# Design review of a minibinder against an Hpt domain-containing protein

The binder covered a mostly helical surface of its target, an Hpt domain-containing protein from Gammaproteobacteria. That surface combined aliphatic side chains, a stretch of small residues and several basic ones, along with part of a loop near the C-terminus.

Target sequence: MNQNGKSSSDSVAIQLAELQESYILKLDQKLSEILNLWLSSKTSNHSKESMHKLYRAVHAVAGTSSILNITQVSRVCIEIQNILLPMTNGSSDEDQNIALLEDQFKKLDLVFKNRDFNPKPINLNN

Starting minibinder, 66 residues: DEVDKLFEILVRMLEEEGMDDLVEILKKLKKIINDEEEFLFYMVKMAYFYIPEDELEEFLEEFEEE

Here is the predicted structure of the unmutated complex.
Amino acid sequence: MNQNGKSSSDSVAIQLAELQESYILKLDQKLSEILNLWLSSKTSNHSKESMHKLYRAVHAVAGTSSILNITQVSRVCIEIQNILLPMTNGSSDEDQNIALLEDQFKKLDLVFKNRDFNPKPINLNN
Amino acid sequence: DEVDKLFEILVRMLEEEGMDDLVEILKKLKKIINDEEEFLFYMVKMAYFYIPEDELEEFLEEFEEE
Repeated sequence: MNQNGKSSSDSVAIQLAELQESYILKLDQKLSEILNLWLSSKTSNHSKESMHKLYRAVHAVAGTSSILNITQVSRVCIEIQNILLPMTNGSSDEDQNIALLEDQFKKLDLVFKNRDFNPKPINLNN
Repeated sequence: DEVDKLFEILVRMLEEEGMDDLVEILKKLKKIINDEEEFLFYMVKMAYFYIPEDELEEFLEEFEEE
């Protein structure tokens, strides 16, 4: 068998696209889990522990989607984590933060339901 | 090497944070991306998102001295 290696840049691009695609397949579950954690946080009256758990789940998706150039997801998740972080560290204006979170979680739900992930090729020059 | 040392530190920190998906992605990126400067770029991005602020300066100091 001839192992014509092809140019390594083509192989890299294909493998990066496969990595991106593999994570996108997981996004349905991850976003569903985040939305469930948000609903559960309402049941616990937005306890510090529930908001911290939500923050960690959102933070994981925000970072991974950013690294993998899935910007429609990462943008919304970054907004959510920025609201959540002060709520996990101490008291803040809880009612205003909850209202902001509800708006952002509506956006996340739309991204999830519309499958508006719109991933771009991972660009090593960017 | 310094990139390998930073990789080990980042993996350890991510494992302590329970970020198994990110560890797997980082390991795959290390195999896919042969250019150390490009891989370093992705490690810095992960560090900014995942390393607690009090540990982040320690991690970044290794980059700045490079």

In the starting model, binder helix 2 laid I25, K28 and L29 against target L19, and I32 against target V12, Q15 and L16, while its D21 paired with target K26 and K30. Binder helix 3 brought Y42, K45 and M46 to target I67, and F49 and Y50 to the region around target H59 and G63. M19, in a binder loop, rested on target A60.

All structures and outcomes here were computed, so each verdict came from a prediction and none from an experiment. Each mutant was built on, and compared with, the best design up to that point, called the baseline.

## 1. I25->R and K28->L

Placed together in the starting design, I25->R and K28->L seemed unfavorable to predicted binding, and the baseline stayed as it was. Both original residues lay on binder helix 2 against target L19, and I25 also reached target T64 and L68. The mutant could not be placed reliably on the target, so its contacts were unknown. Pushing a charged arginine between target leucines was a plausible cost, but the effects of the two substitutions could not be separated.

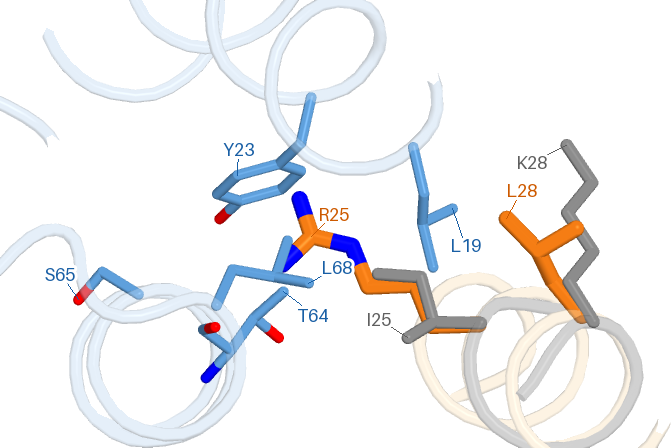
I25->R and K28->L laid onto the earlier pose, with old side chains in gray, new ones in orange, and target L19, Y23, T64, S65 and L68 in blue. The close-ups each come from a single predicted structure, whose polar contacts are dashed; the text counts only contacts that most of the models share.

## 2. I25->V

I25->V was evaluated for its effect on modelled binding, and the call was favorable. Valine, also branched and nonpolar but a carbon smaller, stayed against target L19 and L68 and no longer reached T64. Elsewhere, binder L29 gained contact with target I67 as binder K45 lost it, and binder Y50 gave up its hydrogen bonds to target T64. The smaller side chain may have let the helices settle differently, although the contacts alone did not explain the gain. V25 was carried forward.

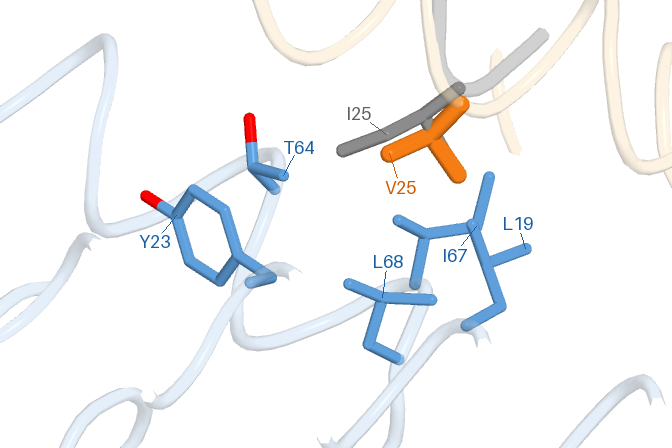
I25->V beside target L19, Y23, T64, I67 and L68.

## 3. L22->M and I33->A

Together, L22->M and I33->A pushed predicted binding sharply downward, and neither was kept. In the baseline, L22 on binder helix 2 touched target I67, and I33 in the following loop lay against target L124. The mutant gave no trustworthy arrangement of the complex. Alanine presumably removed much of the nonpolar surface offered to the target loop, and flexible methionine may have fitted less well than leucine, but either substitution could have been responsible.

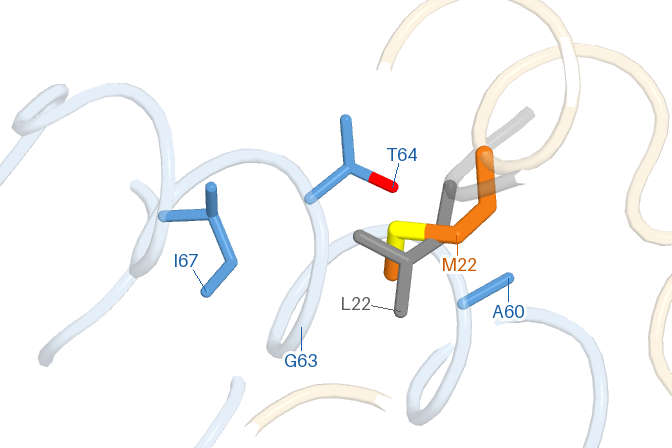
L22->M with target A60, G63, T64 and I67.

## 4. L22->Y

In the baseline, L22->Y appeared inconsequential for predicted binding and was not adopted. Where leucine had met target I67, the larger tyrosine also covered G63 and T64. At the same time, binder L29 lost target I67 and binder Y50 lost target G63. The site evidently had room for a ring, but the new packing may merely have replaced what other binder residues had supplied.

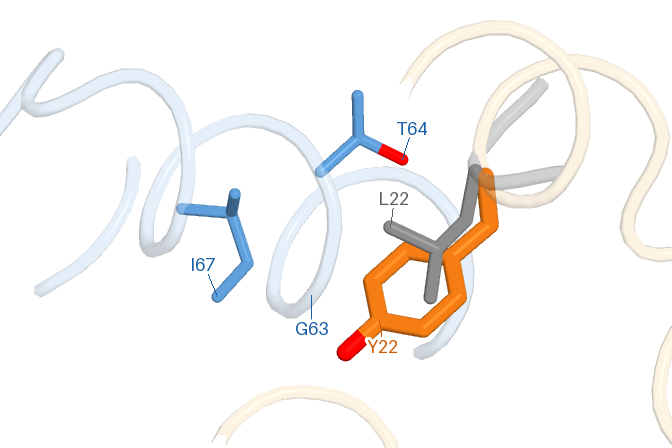
L22->Y next to target G63, T64 and I67.

## 5. M19->Q

For M19->Q, the computed call on binding was unfavorable, so methionine remained. At this binder loop position, both side chains rested on target A60. Binder L22 picked up target T64, while binder L29 lost target I67. Glutamine is close to methionine in length but ends in a polar amide, which was probably a poorer partner for the methyl group of an alanine.

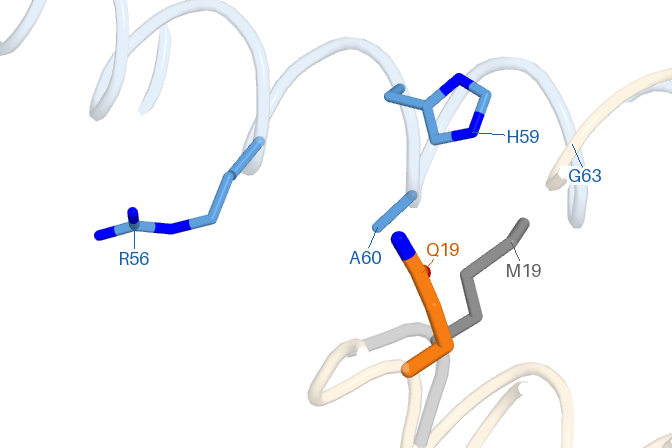
M19->Q near target R56, H59, A60 and G63.

## 6. D21->N

D21->N drove expected binding far downward and was discarded. The aspartate, on binder helix 2, had formed salt bridges with target K26 and K30 and leaned on target Y23. With asparagine there, the binder's position became uncertain. Because this single substitution removed the charge while nearly preserving the shape, it suggested that attraction to the target lysines helped anchor the complex.

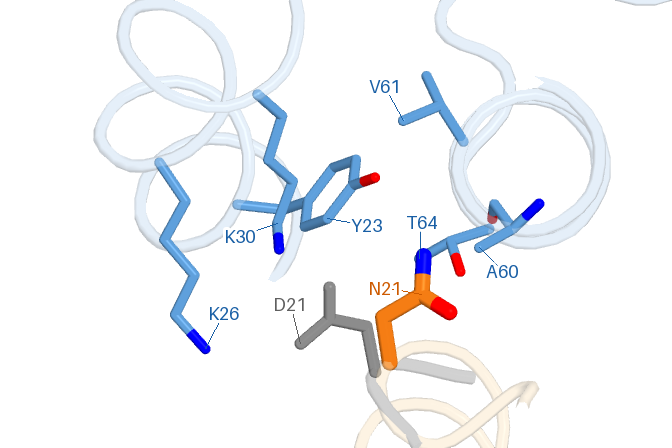
D21->N laid onto the earlier pose, among target residues including Y23, K26 and K30.

## 7. V25->I and L29->V

Introducing V25->I and L29->V looked unfavorable to modelled binding, and the baseline was retained. On binder helix 2, V25 had contacted target L19 and L68, and L29 had spanned target L19 and I67. No dependable pose emerged for the mutant. The pair restored the isoleucine that had fared worse than valine in mutant 2, so the loss could not be assigned to the shortening at position 29.

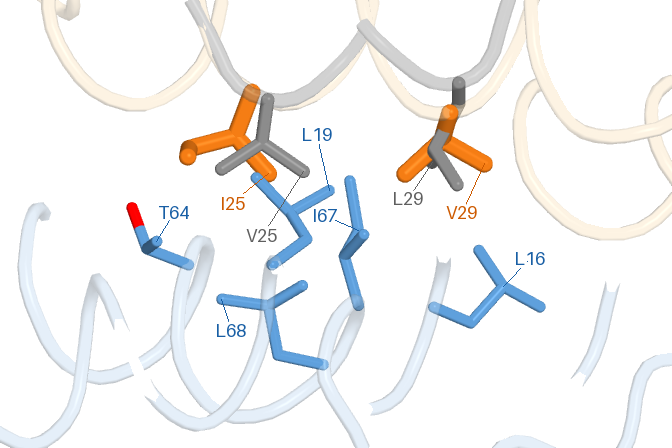
V25->I and L29->V with target L16, L19, T64, I67 and L68.

## 8. E17->K

E17->K was assessed for its effect on predicted binding, and the verdict was unfavorable. Neither glutamate nor lysine at this binder helix 1 position held a persistent contact with the target, and elsewhere binder L29 lost target I67. Direct contacts therefore explained little. One possibility was that a positive charge sat poorly near target R56, with which E17 had shared a backbone hydrogen bond in the starting model. Glutamate was kept.

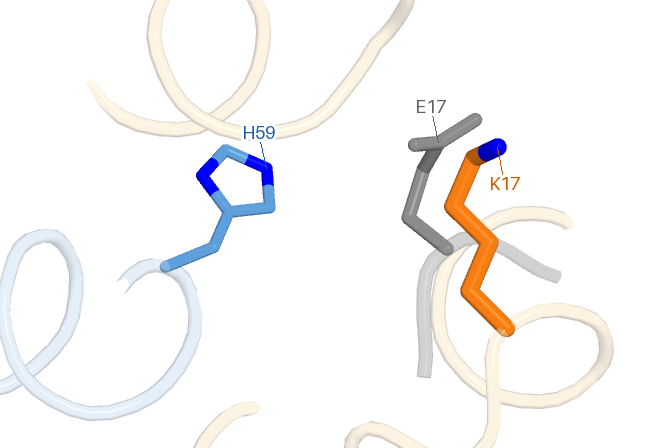
E17->K shown with target H59.

## 9. E17->D

E17->D left computed binding essentially where it was, and the baseline did not change. Unlike the baseline glutamate, aspartate made a backbone hydrogen bond to target R56. Binder L22 gained target T64, while binder L29 and Y50 lost target I67 and G63, respectively. Read alongside the lysine mutant, this suggested that charge mattered more than length at position 17. The L29 contact vanished in both mutants, making it an unlikely explanation for the lysine penalty.

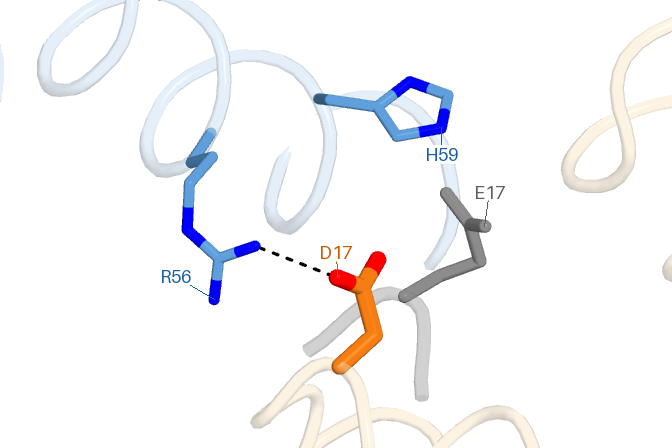
E17->D beside target R56 and H59.

## 10. I32->V

In the prediction, I32->V seemed unfavorable to binding, and it was not retained. Isoleucine at the end of binder helix 2 had nestled among target V12, Q15 and L16, whereas the valine mutant had no well-defined placement. This patch probably needed the extra reach of isoleucine. The same trimming had helped at binder position 25, a reminder that a conservative substitution depends on its surroundings.

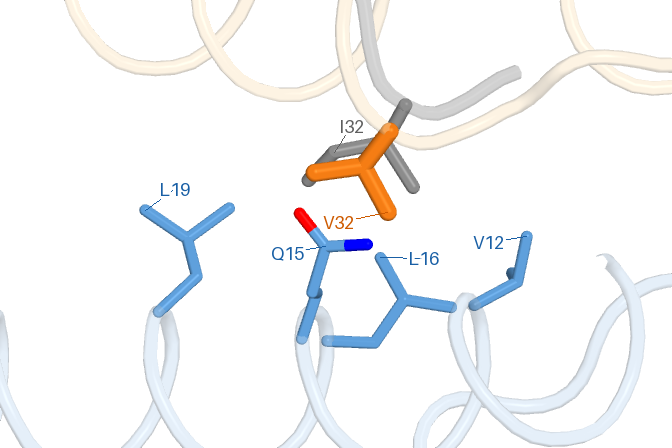
I32->V facing target V12, Q15, L16 and L19.

## 11. K45->R and Y50->F

K45->R and Y50->F were evaluated together, and the call on predicted binding was favorable. On binder helix 3, lysine had lacked a stable target partner, but arginine lay against target I67. Phenylalanine kept tyrosine's contact with target G63 and added H59. Binder L22 also gained target T64, and binder L29 lost target I67.

Tyrosine had already lost its hydrogen bonds to the target in this baseline, so its hydroxyl may have been dispensable, while arginine offered longer reach. Neither substitution was tested alone, and both entered the baseline.

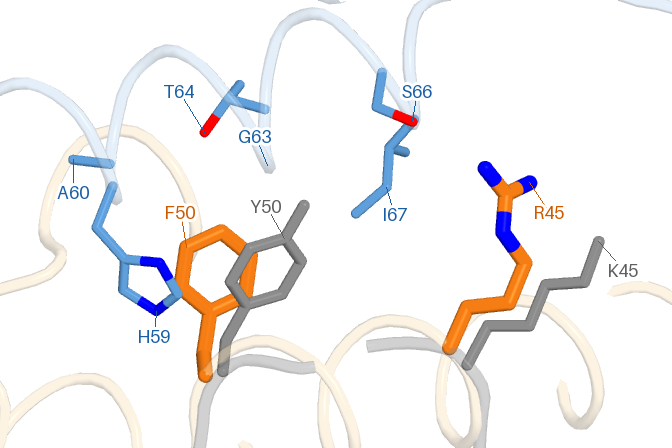
K45->R and Y50->F, with the old binder laid onto the new pose, near target H59, A60, G63, T64, S66 and I67.

## 12. M19->F and M46->I

M19->F and M46->I jointly pushed modelled binding upward, and both were carried forward. In the binder loop, phenylalanine retained target A60 and extended to R56, whose long side chain can lie against an aromatic face. On binder helix 3, isoleucine met target I67 as methionine had. Binder L22 eased away from target T64, and binder E38 lost a hydrogen bond to the backbone of target N125. Replacing flexible methionines with stiffer nonpolar residues may have firmed up the packing, though the share of each was unknown.

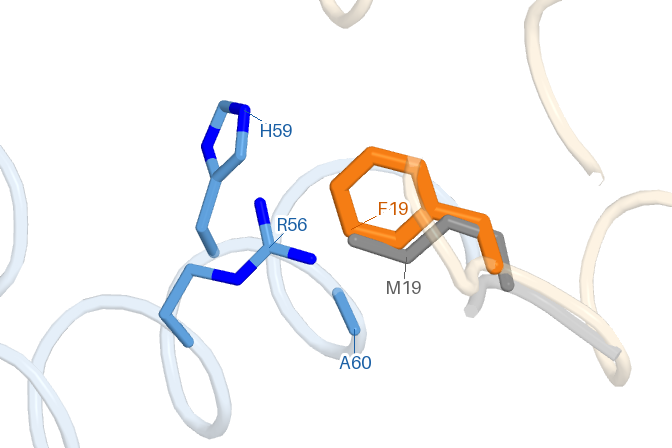
M19->F with target R56, H59 and A60.

## 13. I46->G and F50->V

When placed in the baseline, I46->G and F50->V appeared unfavorable to computed binding, and both were dropped. Glycine only grazed target I67, and valine did not maintain the ring's contacts with target H59 and G63. Binder Y42 traded target I67 for I122, binder I32 lost target L19, and binder D21 and L22 gained target Y23 and I67, respectively. These gains apparently did not make up for the bulk removed from binder helix 3, which glycine may also have destabilized.

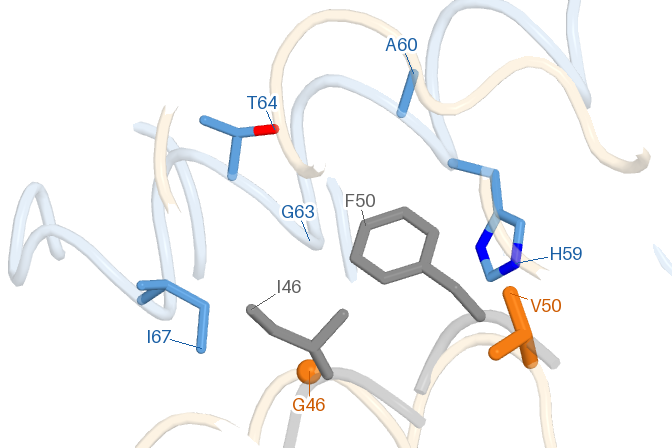
I46->G and F50->V opposite target H59, A60, G63, T64 and I67.

## 14. F49->G

The call on F49->G was strongly unfavorable for predicted binding, so phenylalanine stayed. Its ring, projecting from binder helix 3, had covered target H59, A62 and G63. Glycine preserved the backbone hydrogen bond to H59 but none of that packing, and a salt bridge between binder E17 and target R56 also disappeared. Small target residues leave a shallow hollow on a helix, and emptying it was probably costly, perhaps compounded by glycine's flexibility.

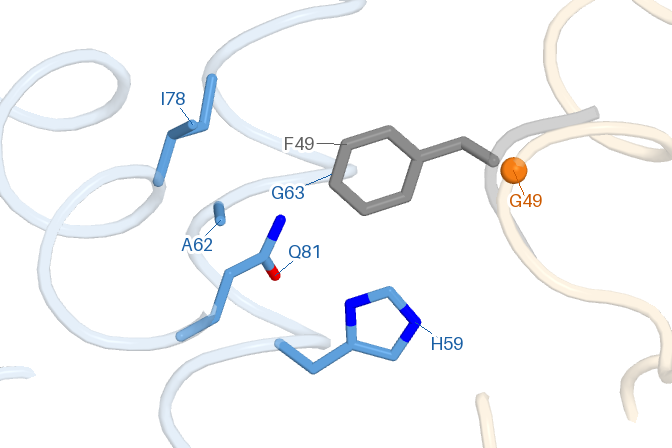
F49->G with target H59, A62, G63, I78 and Q81.

## 15. L22->V

L22->V moved expected binding upward and joined the baseline. At this binder helix 2 position, leucine and valine each only brushed target T64. Binder V25 gained packing against T64, but the salt bridges from binder E17 to target R56 and from binder D21 to target K26 were lost, and binder K28 came near the like-charged K26. These mixed changes did not clearly account for the improvement. Since tyrosine had been tolerated here in an earlier baseline, simple relief of crowding was also a doubtful explanation.

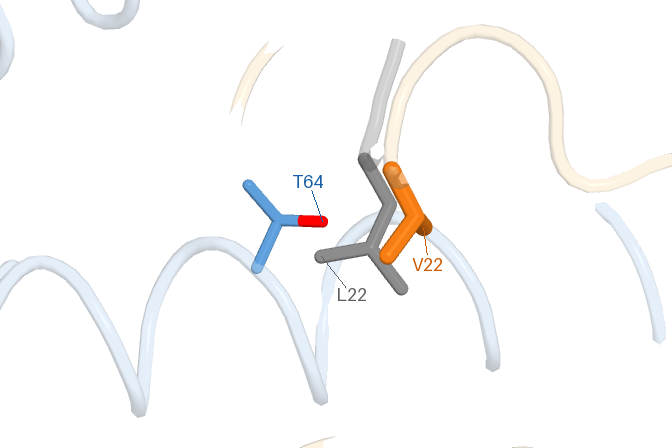
L22->V beside target T64.

## 16. F49->I

F49->I seemed to make little difference to modelled binding, and the baseline kept phenylalanine. Isoleucine held the backbone hydrogen bond to target H59 and the contact with G63, exchanging packing against H59 and A62 for I67. Binder V25 lost target T64. An aromatic ring was apparently not essential when another substantial nonpolar side chain covered this area.

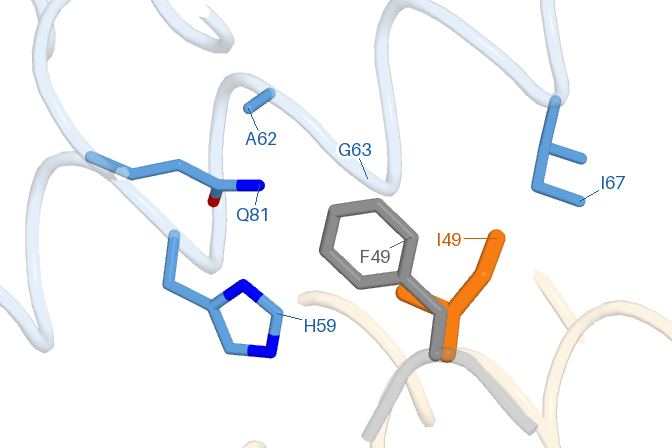
F49->I among target H59, A62, G63, I67 and Q81.

## 17. F49->Q

F49->Q was evaluated for its effect on predicted binding and judged unfavorable, leaving the baseline unchanged. Glutamine retained only the backbone hydrogen bond to target H59, without the ring's packing against H59, A62 and G63. Binder V25 lost target T64, but that had also happened harmlessly with isoleucine. Taken together, the glycine, isoleucine and glutamine mutants pointed to nonpolar coverage as the main contribution of this side chain.

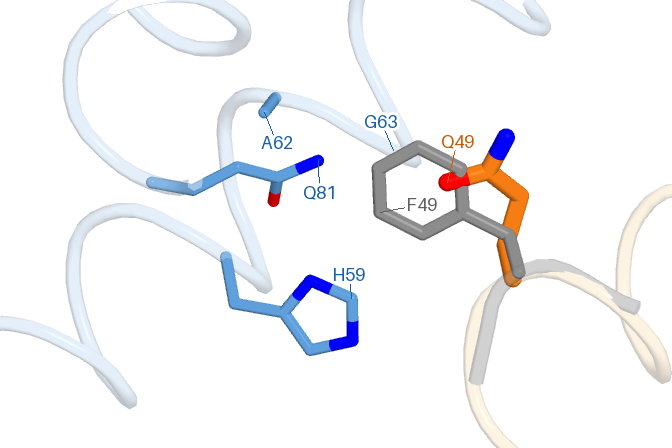
F49->Q near target H59, A62, G63 and Q81.

## The resulting design and the target's preferences

The best design overall was mutant 15, which carried M19->F, L22->V, I25->V, K45->R, M46->I and Y50->F. Its predicted binding was far better than that of the starting design, and its interface was modelled with confidence.

Final sequence: DEVDKLFEILVRMLEEEGFDDVVEVLKKLKKIINDEEEFLFYMVRIAYFFIPEDELEEFLEEFEEE

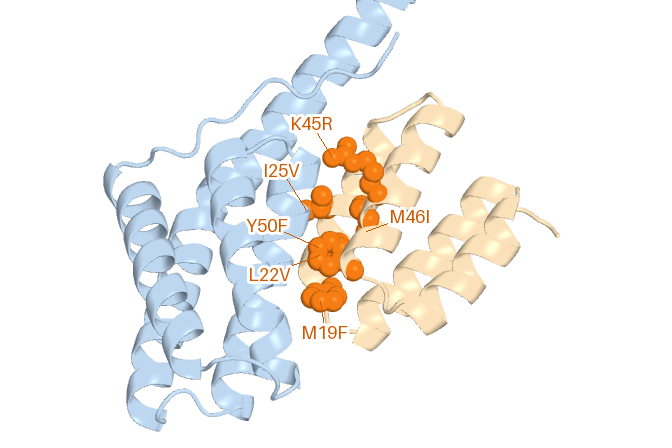
The whole final complex, with the target in pale blue, the binder in pale orange and side chains that differ from the start as orange spheres.

The predictions favored large nonpolar side chains over target H59, A60, A62 and G63, supplied by binder F19, F49 and F50, with isoleucine an acceptable alternative at 49. Around target I67 they favored binder Y42, I46 and R45, the last also hydrogen bonding to the backbone of target S66. The substitutions to F19, R45, I46 and F50 were supported only in pairs. Binder I33, E38 and Y42 covered target L124, though none was varied alone.

Along binder helix 2, the predictions favored valine at 22 and 25, the longer isoleucine at 32, and a negative charge at 21 facing target K30, with binder E24 meeting target K26 in the final model. An acidic residue was also preferred to lysine at binder position 17. They argued against neutralizing binder D21, shortening I32, placing glutamine at 19 or 49, and stripping bulk from the face of helix 3 that met the target.